The target is the DUF7455 domain-containing protein from Actinomycetota, and the binder is a nanobody. Residues are numbered sequentially along each chain as shown.

Target sequence: MTENLLLTSSPLSALDRCDRCGAQAYVRAVMANGFELLFCAHHAKKYQDGLASTAARIDDETERLSAESTAK

Starting nanobody, the first parent sequence: EVQLQESGGGLVQAGGSLRLSCAASGSGIIILLAGWYRQAPGKQREVVAVIKDDGNIMYVDSVKGRFTISRDNAKNTVYLQMNSLKPEDTAVYYCNVIHTTEGLGMEWGKGTLVTVSS

Predicted starting complex, target first:
């Protein structure tokens, strides 16, 4: 049984934390080595080029932040 | 440019111990995810152990209780302590690191051979 395949497609929640800084995660990167990393919107943007070249799949939920929380 | 240097492989008798090291070159490196993988002759590469920056660790069942993954962030080095070695642990062991030097990157080591004799 491959446990890594069971980590796909679940929506991110407030319990999911950025692996770089611990803030709430809005992006899931399934890496080419078979494991996933989670990123907040800031770090997902900062690392977007590296993620594009190294991740097998990127699940970007940052539109939820923009669509539901409007900056002043 | 980030490069990985593995060390600590070799020939050991069953029941013995080895400690593998994987040192990442460069300053300002943050390792988000590091792991050890192995490939025995004629077999597919398999995960052995993985450690995240937050200390979350995963082991394949066949090594639980015998192997310990750890890291030293000051040295940008990841270790695999292998105890109670068995002949079936014989393989080339590879380090894999996901890091944030200039941006996010992923690197594989060249591998270090571990041979466990009966």
């Amino acid at each position: 049984m491959t446990e890594n395949l069971l980590l796909t497609s679940s929506p991110l929640s407030a319990l999911d934390r950025c692996d770089r800084c611990g803030a709430q995660a809005y992006v899931r990167a399934v890496m080419a080595n078979g494991f996933e990393l989670l990123f907040c919107a800031h770090h997902a943007k900062k690392y977007q080029d590296g993620l594009a070249s190294t991740a097998a799949r990127i699940d970007d939920e940052t539109e939820r932040l923009s669509a539901e929380s409007t900056a002043k | 440019e980030v490069q990985l240097q593995e060390s600590g492989g070799g020939l050991v008798q069953a029941g013995g111990s080895l400690r593998l090291s994987c040192a990442a070159s460069g300053s300002g490196i943050i390792i988000l995810l590091a792991g050890w993988y192995r490939q025995a002759p004629g077999k597919q590469r398999e995960v052995v152990a993985v450690i995240k920056d937050d200390g979350n660790i995963m082991y394949v069942d066949s090594v639980k209780g015998r192997f310990t993954i750890s890291r030293d962030n000051a040295k940008n080095t990841v270790y695999l302590q292998m105890n109670s070695l068995k002949p079936e642990d014989t393989a080339v062991y590879y380090c894999n690191v996901i890091h944030t030097t200039e941006g996010l990157g992923m690197e594989w080591g060249k591998g270090t051979l571990v041979t466990v004799s009966s």

All structures and all effects on binding described here come from a structure prediction model; none was measured in a laboratory.

## Trial 1: L32F/L104I

The first variant changed two greasy binder residues. L32, in CDR1, packed against R20, L37 and F39 of the target. L104, in CDR3, packed against the target's F39, Y47, G50 and L51. Phenylalanine is larger and aromatic; isoleucine has leucine's size but branches closer to the backbone.

Versus the parent sequence, the L32F/L104I variant was probably the weaker binder, so the parent stayed in place. The model found no dependable placement for either new side chain, so there were no new contacts to read. A poorer fit of the altered shapes is a reasonable guess, but the pair cannot be split into separate effects.

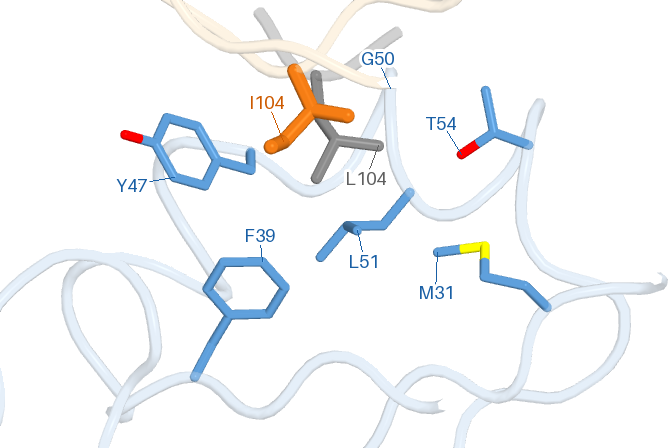
L104I in close-up, with the old side chain in gray, the new one in orange, and target residues M31, F39, Y47, G50, L51 and T54 in blue. These views use one predicted model apiece and draw its polar contacts as dashes; the text goes by what most predictions agree on, which may be fewer bonds.

## Trial 2: V50I/G103T

V50, in CDR2, rested on the target's F35. G103, in CDR3, only grazed Y47. The substitutions added one carbon at position 50 and a small polar side chain at position 103.

For V50I/G103T, predicted affinity for the target improved, and this variant became the new parent sequence. I50 kept its contact with F35 and also reached N33, while T103 still only grazed Y47. Elsewhere, T100 gained packing against R20 and M106 lost its contact with T54. The longer isoleucine probably covered more of the target surface, though G103T was never tested alone and may have contributed.

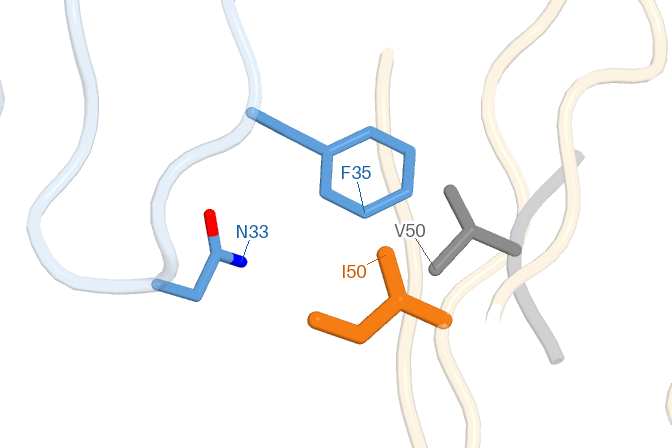
V50I beside target residues N33 and F35.

## Trial 3: L32G

This variant returned to CDR1, replacing L32 with glycine and so removing the side chain altogether. In the current parent sequence, L32 packed on the target's L37 and F39.

Predicted affinity for the L32G variant went down, and the parent was kept. G32 had only a faint contact with L37. Some contacts shifted nearby: T100 moved onto F39 and gave up R20, the backbone of T101 hydrogen-bonded to Y47, and L104 reached T54. Lost hydrophobic contact is the likely reason, at least in this sequence background.

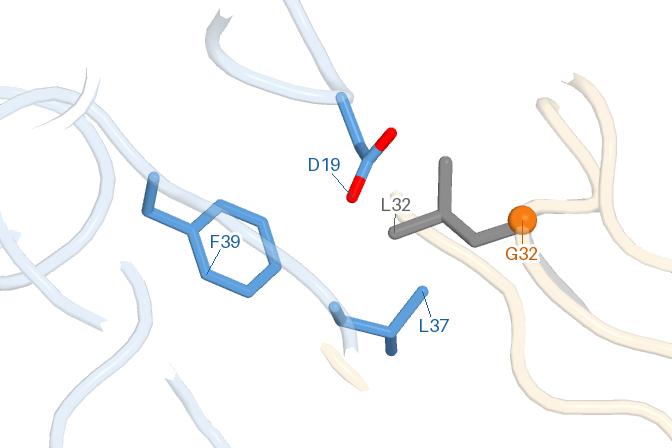
L32G, drawn with target residues D19, L37 and F39.

## Trial 4: I50V/E102D

I50 packed on N33 and F35 of the target. E102, in CDR3, lightly touched K46 and Y47. The variant restored valine at position 50 and shortened the acidic side chain at position 102 while keeping its charge.

Relative to the parent sequence, I50V/E102D was predicted to bind less well, and it was not carried forward. V50 kept F35 but lost N33, and D102 touched the same two residues as lightly as E102 had. K52 also lost its packing on F35, and T100 its packing on R20. The smaller valine may have left part of the surface uncovered, although the two substitutions were not separated.

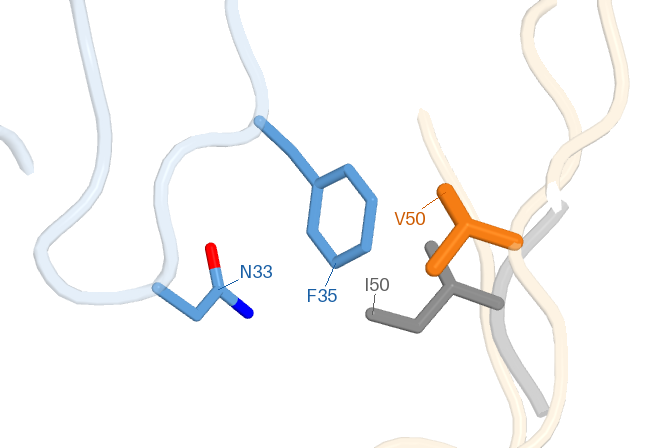
I50V near target residues N33 and F35.

## Trial 5: T100P

T100, in CDR3, hydrogen-bonded to the target's R20 and packed on both R20 and Y47. Proline has no hydroxyl group, and its ring restricts the backbone.

In silico, the T100P variant's affinity declined sharply relative to the parent sequence, which therefore remained. The model no longer gave a trustworthy position for residue 100 against the target. Proline cannot supply the side-chain hydrogen bond that threonine made to R20, and its stiffness may also have disturbed the loop.

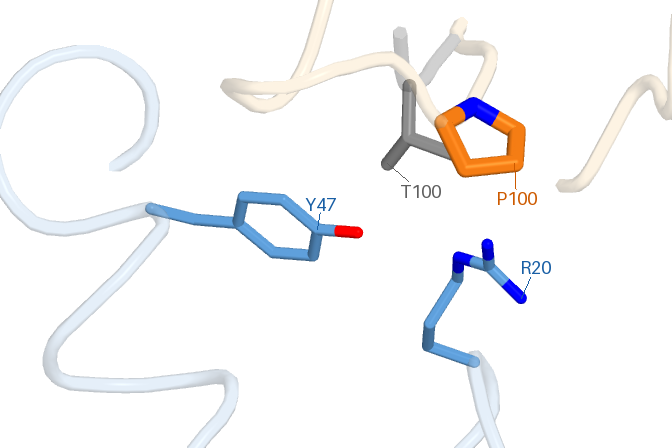
T100P, with target residues R20 and Y47.

## Trial 6: L33Y/K52E

L33, in CDR1, packed on the target's F35. K52, in CDR2, did more: it formed a salt bridge with D19, packed on F35 and hydrogen-bonded to the backbone of E36. The variant put a bulky aromatic residue at 33 and reversed the charge at 52.

One would expect the L33Y/K52E variant to bind the target much more weakly than the parent sequence, which was retained. Neither new side chain could be placed with confidence. A glutamate at position 52 would face D19 with a like charge, a probable source of repulsion, but L33Y may share the blame.

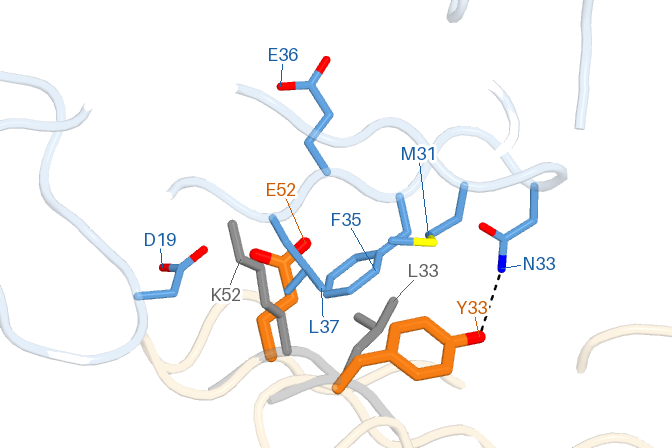
L33Y and K52E, shown with target residues D19, M31, N33, F35, E36 and L37.

## Trial 7: I50K/T103S

Position 50 was changed again, this time to a long, positively charged side chain. I50 had packed on N33 and F35. T103, which only grazed Y47, became serine, a slightly smaller residue that keeps the hydroxyl.

Versus the parent sequence, the I50K/T103S variant was probably a much weaker binder, and the parent did not change. K50 still packed on F35 but no longer on N33; S103 grazed Y47 just as T103 had. T100 lost its packing on R20. Placing a charge against the aromatic F35 probably cost more than lysine's reach could repay.

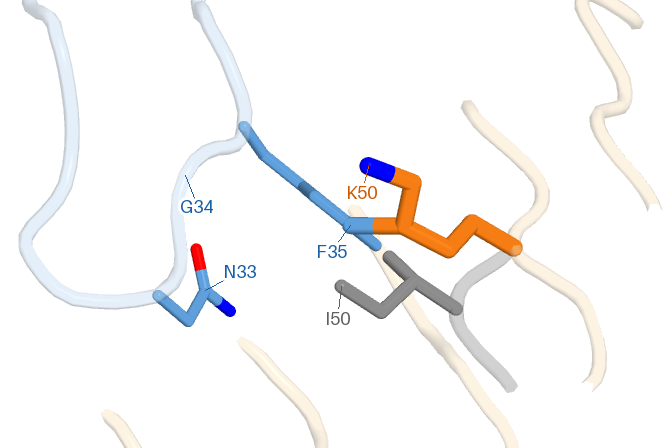
I50K against target residues N33, G34 and F35.

## Trial 8: N56R

N56, in CDR2, packed on the target's F35. Arginine is much longer and carries a positive charge.

For N56R, predicted affinity for the target was maintained. With no clear gain, the parent sequence stayed. R56 touched F35 and E36 only lightly, so a firmer contact had been exchanged for two faint ones. Arginine's attraction to the acidic E36 might have offset the weaker packing, but the contacts do not settle the matter.

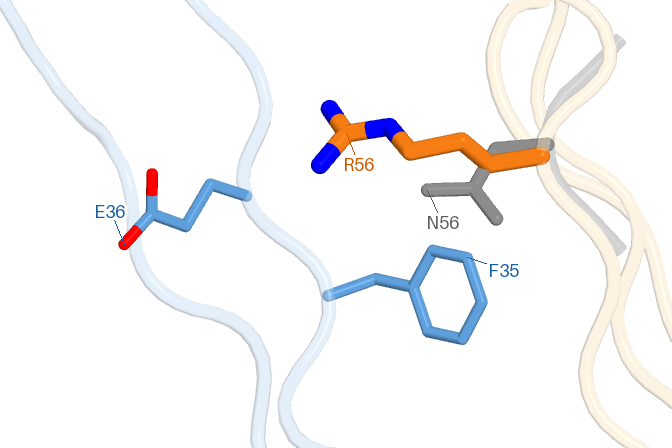
N56R and its surroundings, target residues F35 and E36.

## Trial 9: K52N

Here K52 was changed by itself. Its salt bridge with D19, its packing on F35 and its hydrogen bond to the backbone of E36 were all still present in the parent sequence. Asparagine is shorter, polar and uncharged.

Predicted affinity for the K52N variant went down, so lysine was kept. N52 held on to F35 but lost both the salt bridge and the hydrogen bond. The neighboring D53 now packed on D19. The likely reason is the loss of a positive charge opposite the target's acidic D19.

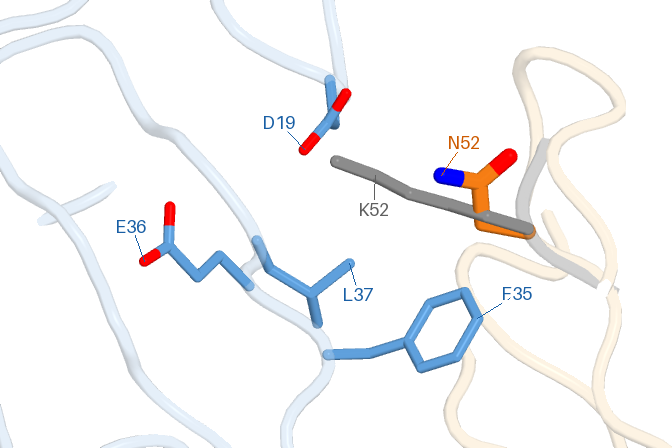
K52N, with target residues D19, F35, E36 and L37.

## Trial 10: T100D

T100 still hydrogen-bonded to R20 and packed on R20 and Y47. Aspartate is close to threonine in size but negatively charged, and two basic target residues, R20 and K46, lie nearby.

Relative to the parent sequence, T100D was the weaker binder by prediction, and it was set aside. On paper the new residue looked well placed: D100 formed salt bridges with R20 and K46, hydrogen-bonded to Y47 and packed on it. Around it, however, L32 moved from L37 to R20, while L33 and K52 both lost F35. Y37 gained a hydrogen bond to the backbone of N33, and V47 gained packing on F35. The new charge pairs may have come at the expense of greasy contacts elsewhere, but the contact list alone does not explain the result.

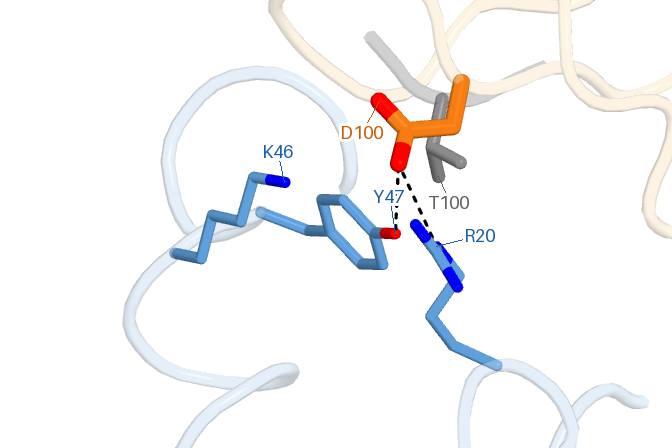
T100D among target residues R20, K46 and Y47.

## Trial 11: I30T/T100S

I30, in CDR1, packed on the target's R20, the same residue that T100 engaged by hydrogen bond and packing. T100 also packed on Y47. Both substitutions gave smaller side chains, and I30T also exchanged a greasy one for a polar one.

In silico, the I30T/T100S variant's affinity declined relative to the parent sequence, which was kept. T30 only brushed R20. S100 preserved the hydrogen bond to R20 and the packing on Y47 but no longer packed on R20. Reduced cover over R20 is a plausible cause, with the two contributions left unresolved.

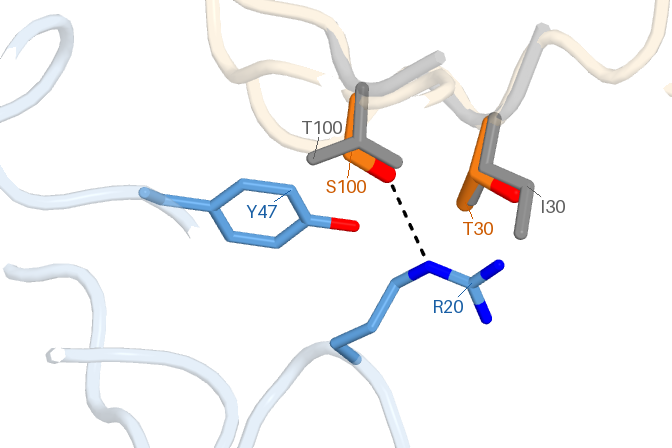
T100S and I30T, near target residues R20 and Y47.

## Trial 12: D54P

D54, in CDR2, had no steady contact with the target. In the starting design, though, it had lain close to the target's D19, which carries the same negative charge. Proline is neutral and rigid.

One would expect the D54P variant to bind the target more tightly than the parent sequence, and it became the new parent. P54 made no steady contact either, while the backbone of T101, in CDR3, gained a hydrogen bond to Y47. Removing a negative charge from the vicinity of D19 probably eased repulsion, a benefit that no contact at position 54 would reveal.

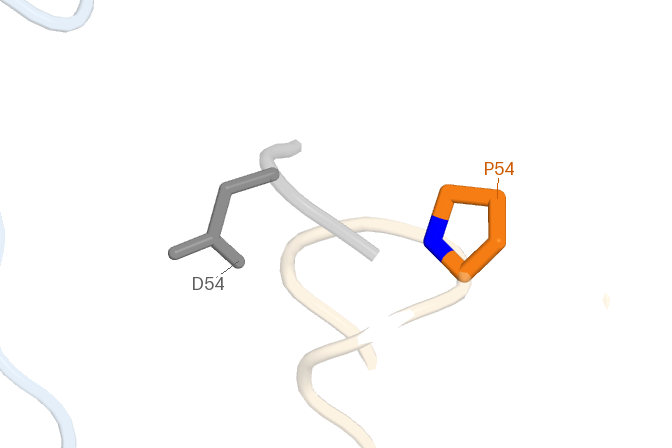
D54P, with the old binder laid onto the new pose; no target residue is close enough to be drawn.

## Trial 13: L32G/H99Y

L32G was tried again, now in the D54P background and joined by a CDR3 substitution. L32 packed on D19, L37 and F39 of the target; H99 had no steady target contact. Tyrosine is larger than histidine and aromatic.

Versus the parent sequence, the L32G/H99Y variant was probably the stronger binder, and it was carried forward. G32 barely met L37, and Y99 still made no steady contact. The gains lay elsewhere: the backbones of G28 and T100 hydrogen-bonded to R20, and I98 packed on T54, while T100 lost its packing on R20. These new contacts may have repaid the loss of leucine. Whether H99Y or the changed background made glycine acceptable remains unknown.

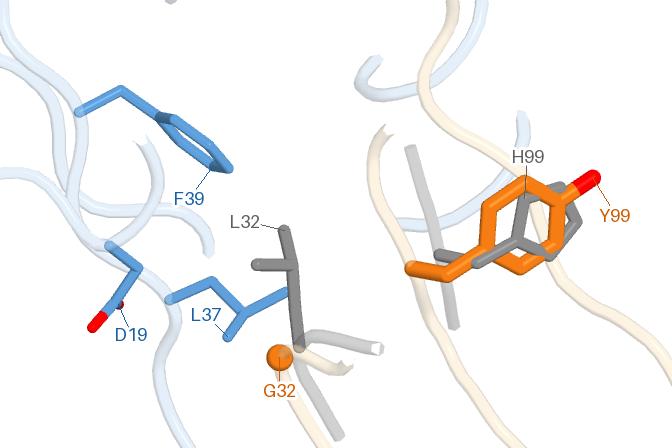
L32G and H99Y, with target residues D19, L37 and F39.

## Trial 14: I50V/E102D

The pair from trial 4 was repeated on the new parent sequence. I50 again packed on N33 and F35, but E102 now formed a salt bridge with the target's K46.

For I50V/E102D, predicted affinity for the target was maintained this time, and the parent stayed as it was. V50 kept F35 and lost N33; D102 lost the salt bridge and only skimmed K46 and Y47. The contacts do not explain why these losses cost so little. Perhaps the other interactions in this background made the interface more tolerant.

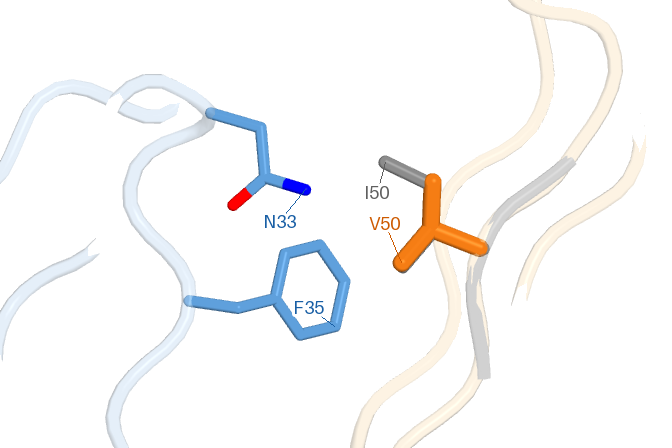
I50V in the newer background, beside target residues N33 and F35.

## Trial 15: K52R/E102W

K52 still held D19 by a salt bridge, packed on F35 and hydrogen-bonded to the backbone of E36. E102 had its salt bridge with K46. Arginine preserved the positive charge at position 52; tryptophan replaced an acid with a large, neutral aromatic.

Predicted affinity for the K52R/E102W variant went down, and the parent was retained. R52 reproduced every contact of K52 and added packing on L38. W102 only skimmed K46 and Y47. Suspicion therefore falls on the bulky tryptophan, since D102 had also lost the salt bridge without a clear penalty, but the pair was not separated.

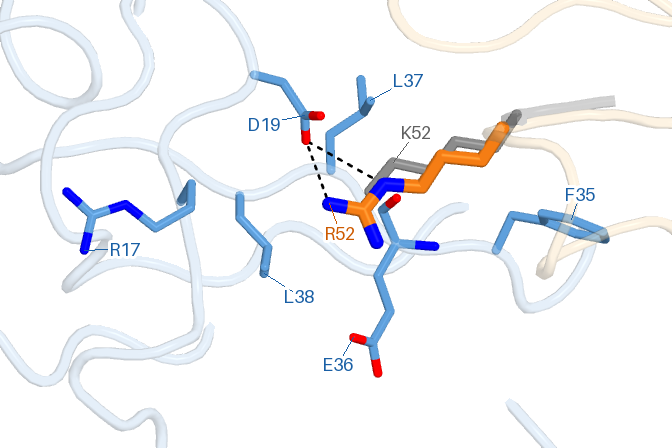
K52R, with target residues R17, D19, F35, E36, L37 and L38.

## Trial 16: I30V/L33Q

Both substitutions lay in CDR1. I30 packed on R20 and L33 on F35. Valine is a slightly smaller greasy residue, whereas glutamine is about leucine's size but polar.

Relative to the parent sequence, I30V/L33Q is expected to bind less tightly, and it was not adopted. V30 still packed on R20. Q33 hydrogen-bonded to N33 and packed on L37, but left F35. K52 gained packing on E36, and I98 lost T54. A polar group where a greasy one had met F35 is the likelier cause, though I30V cannot be ruled out.

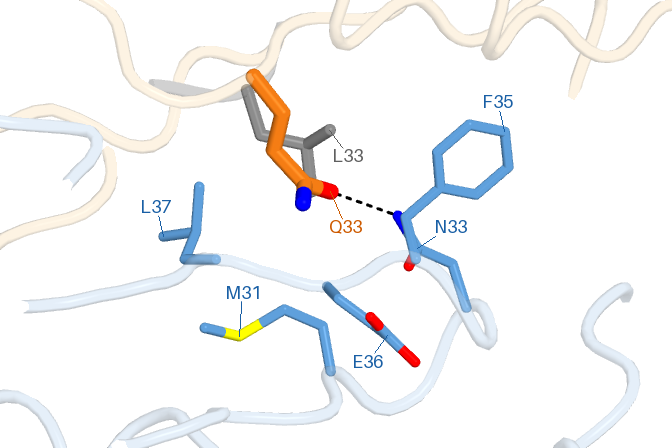
L33Q, among target residues M31, N33, F35, E36 and L37.

## Trial 17: I57L

I57, in CDR2, touched the target's F35 only faintly. Leucine has the same size and greasy character, with its branch one carbon farther out.

In silico, the I57L variant's affinity was on par with the parent sequence, so the parent stood. L57 touched F35 just as faintly, while K52 exchanged packing on F35 for packing on E36. So small a change at the edge of the interface probably had little to act on.

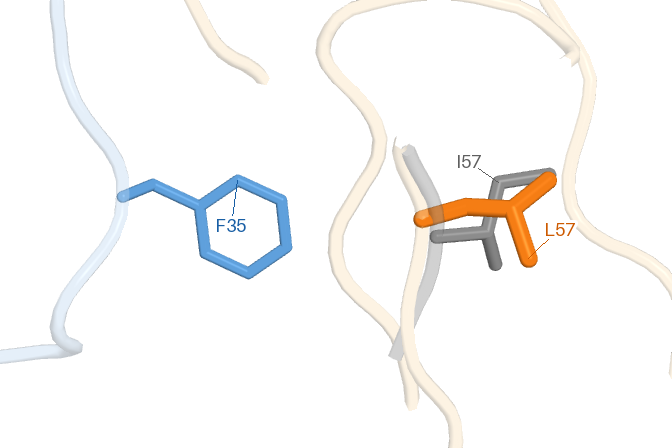
I57L, close to target residue F35.

## The final sequence

The best design was the parent sequence left after trial 13. It carries V50I, G103T, D54P, L32G and H99Y, and its predicted affinity is far better than that of the starting nanobody.

Final nanobody: EVQLQESGGGLVQAGGSLRLSCAASGSGIIIGLAGWYRQAPGKQREVVAIIKDPGNIMYVDSVKGRFTISRDNAKNTVYLQMNSLKPEDTAVYYCNVIYTTETLGMEWGKGTLVTVSS

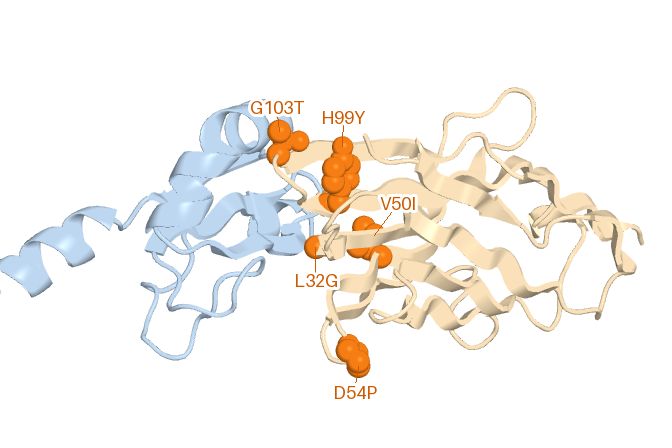
The whole final complex, with the target in pale blue, the binder in pale orange, and the side chains that differ from the start as orange spheres.

## What this target wants from a binder

The predictions favor a binder that covers the target's greasy strand residues and places charges sparingly. Position 50 should carry a medium-sized greasy side chain against F35. Isoleucine was kept, valine was close behind in the later background, and lysine, tested with T103S, fared very badly. Position 33 also appears to want leucine facing F35, although tyrosine and glutamine were tried only alongside other changes. L104 packs against F39, Y47, G50 and L51, and its one replacement came paired.

Position 52 calls for a positive charge near D19. Asparagine alone was predicted to be worse, and glutamate far worse in a pair. Arginine kept the contacts, but its own effect is unresolved. Position 54 looks better without a negative charge.

Position 100 favors threonine, which reaches R20 and Y47. Proline was predicted to be highly damaging, and aspartate worse despite its new salt bridges, so adding charge pairs is no guarantee of improvement. Position 30 seems to suit a greasy residue over R20, though it was never tested alone. At position 102, the glutamate that pairs with K46 was kept; tryptophan looks risky, while aspartate may be tolerated.

Position 32 depends on context: glycine was predicted to be worse alone, yet was part of an improvement when joined by H99Y in a later background. Positions 56 and 57 tolerated the changes tried, so they offer room for variation more than a route to tighter predicted binding.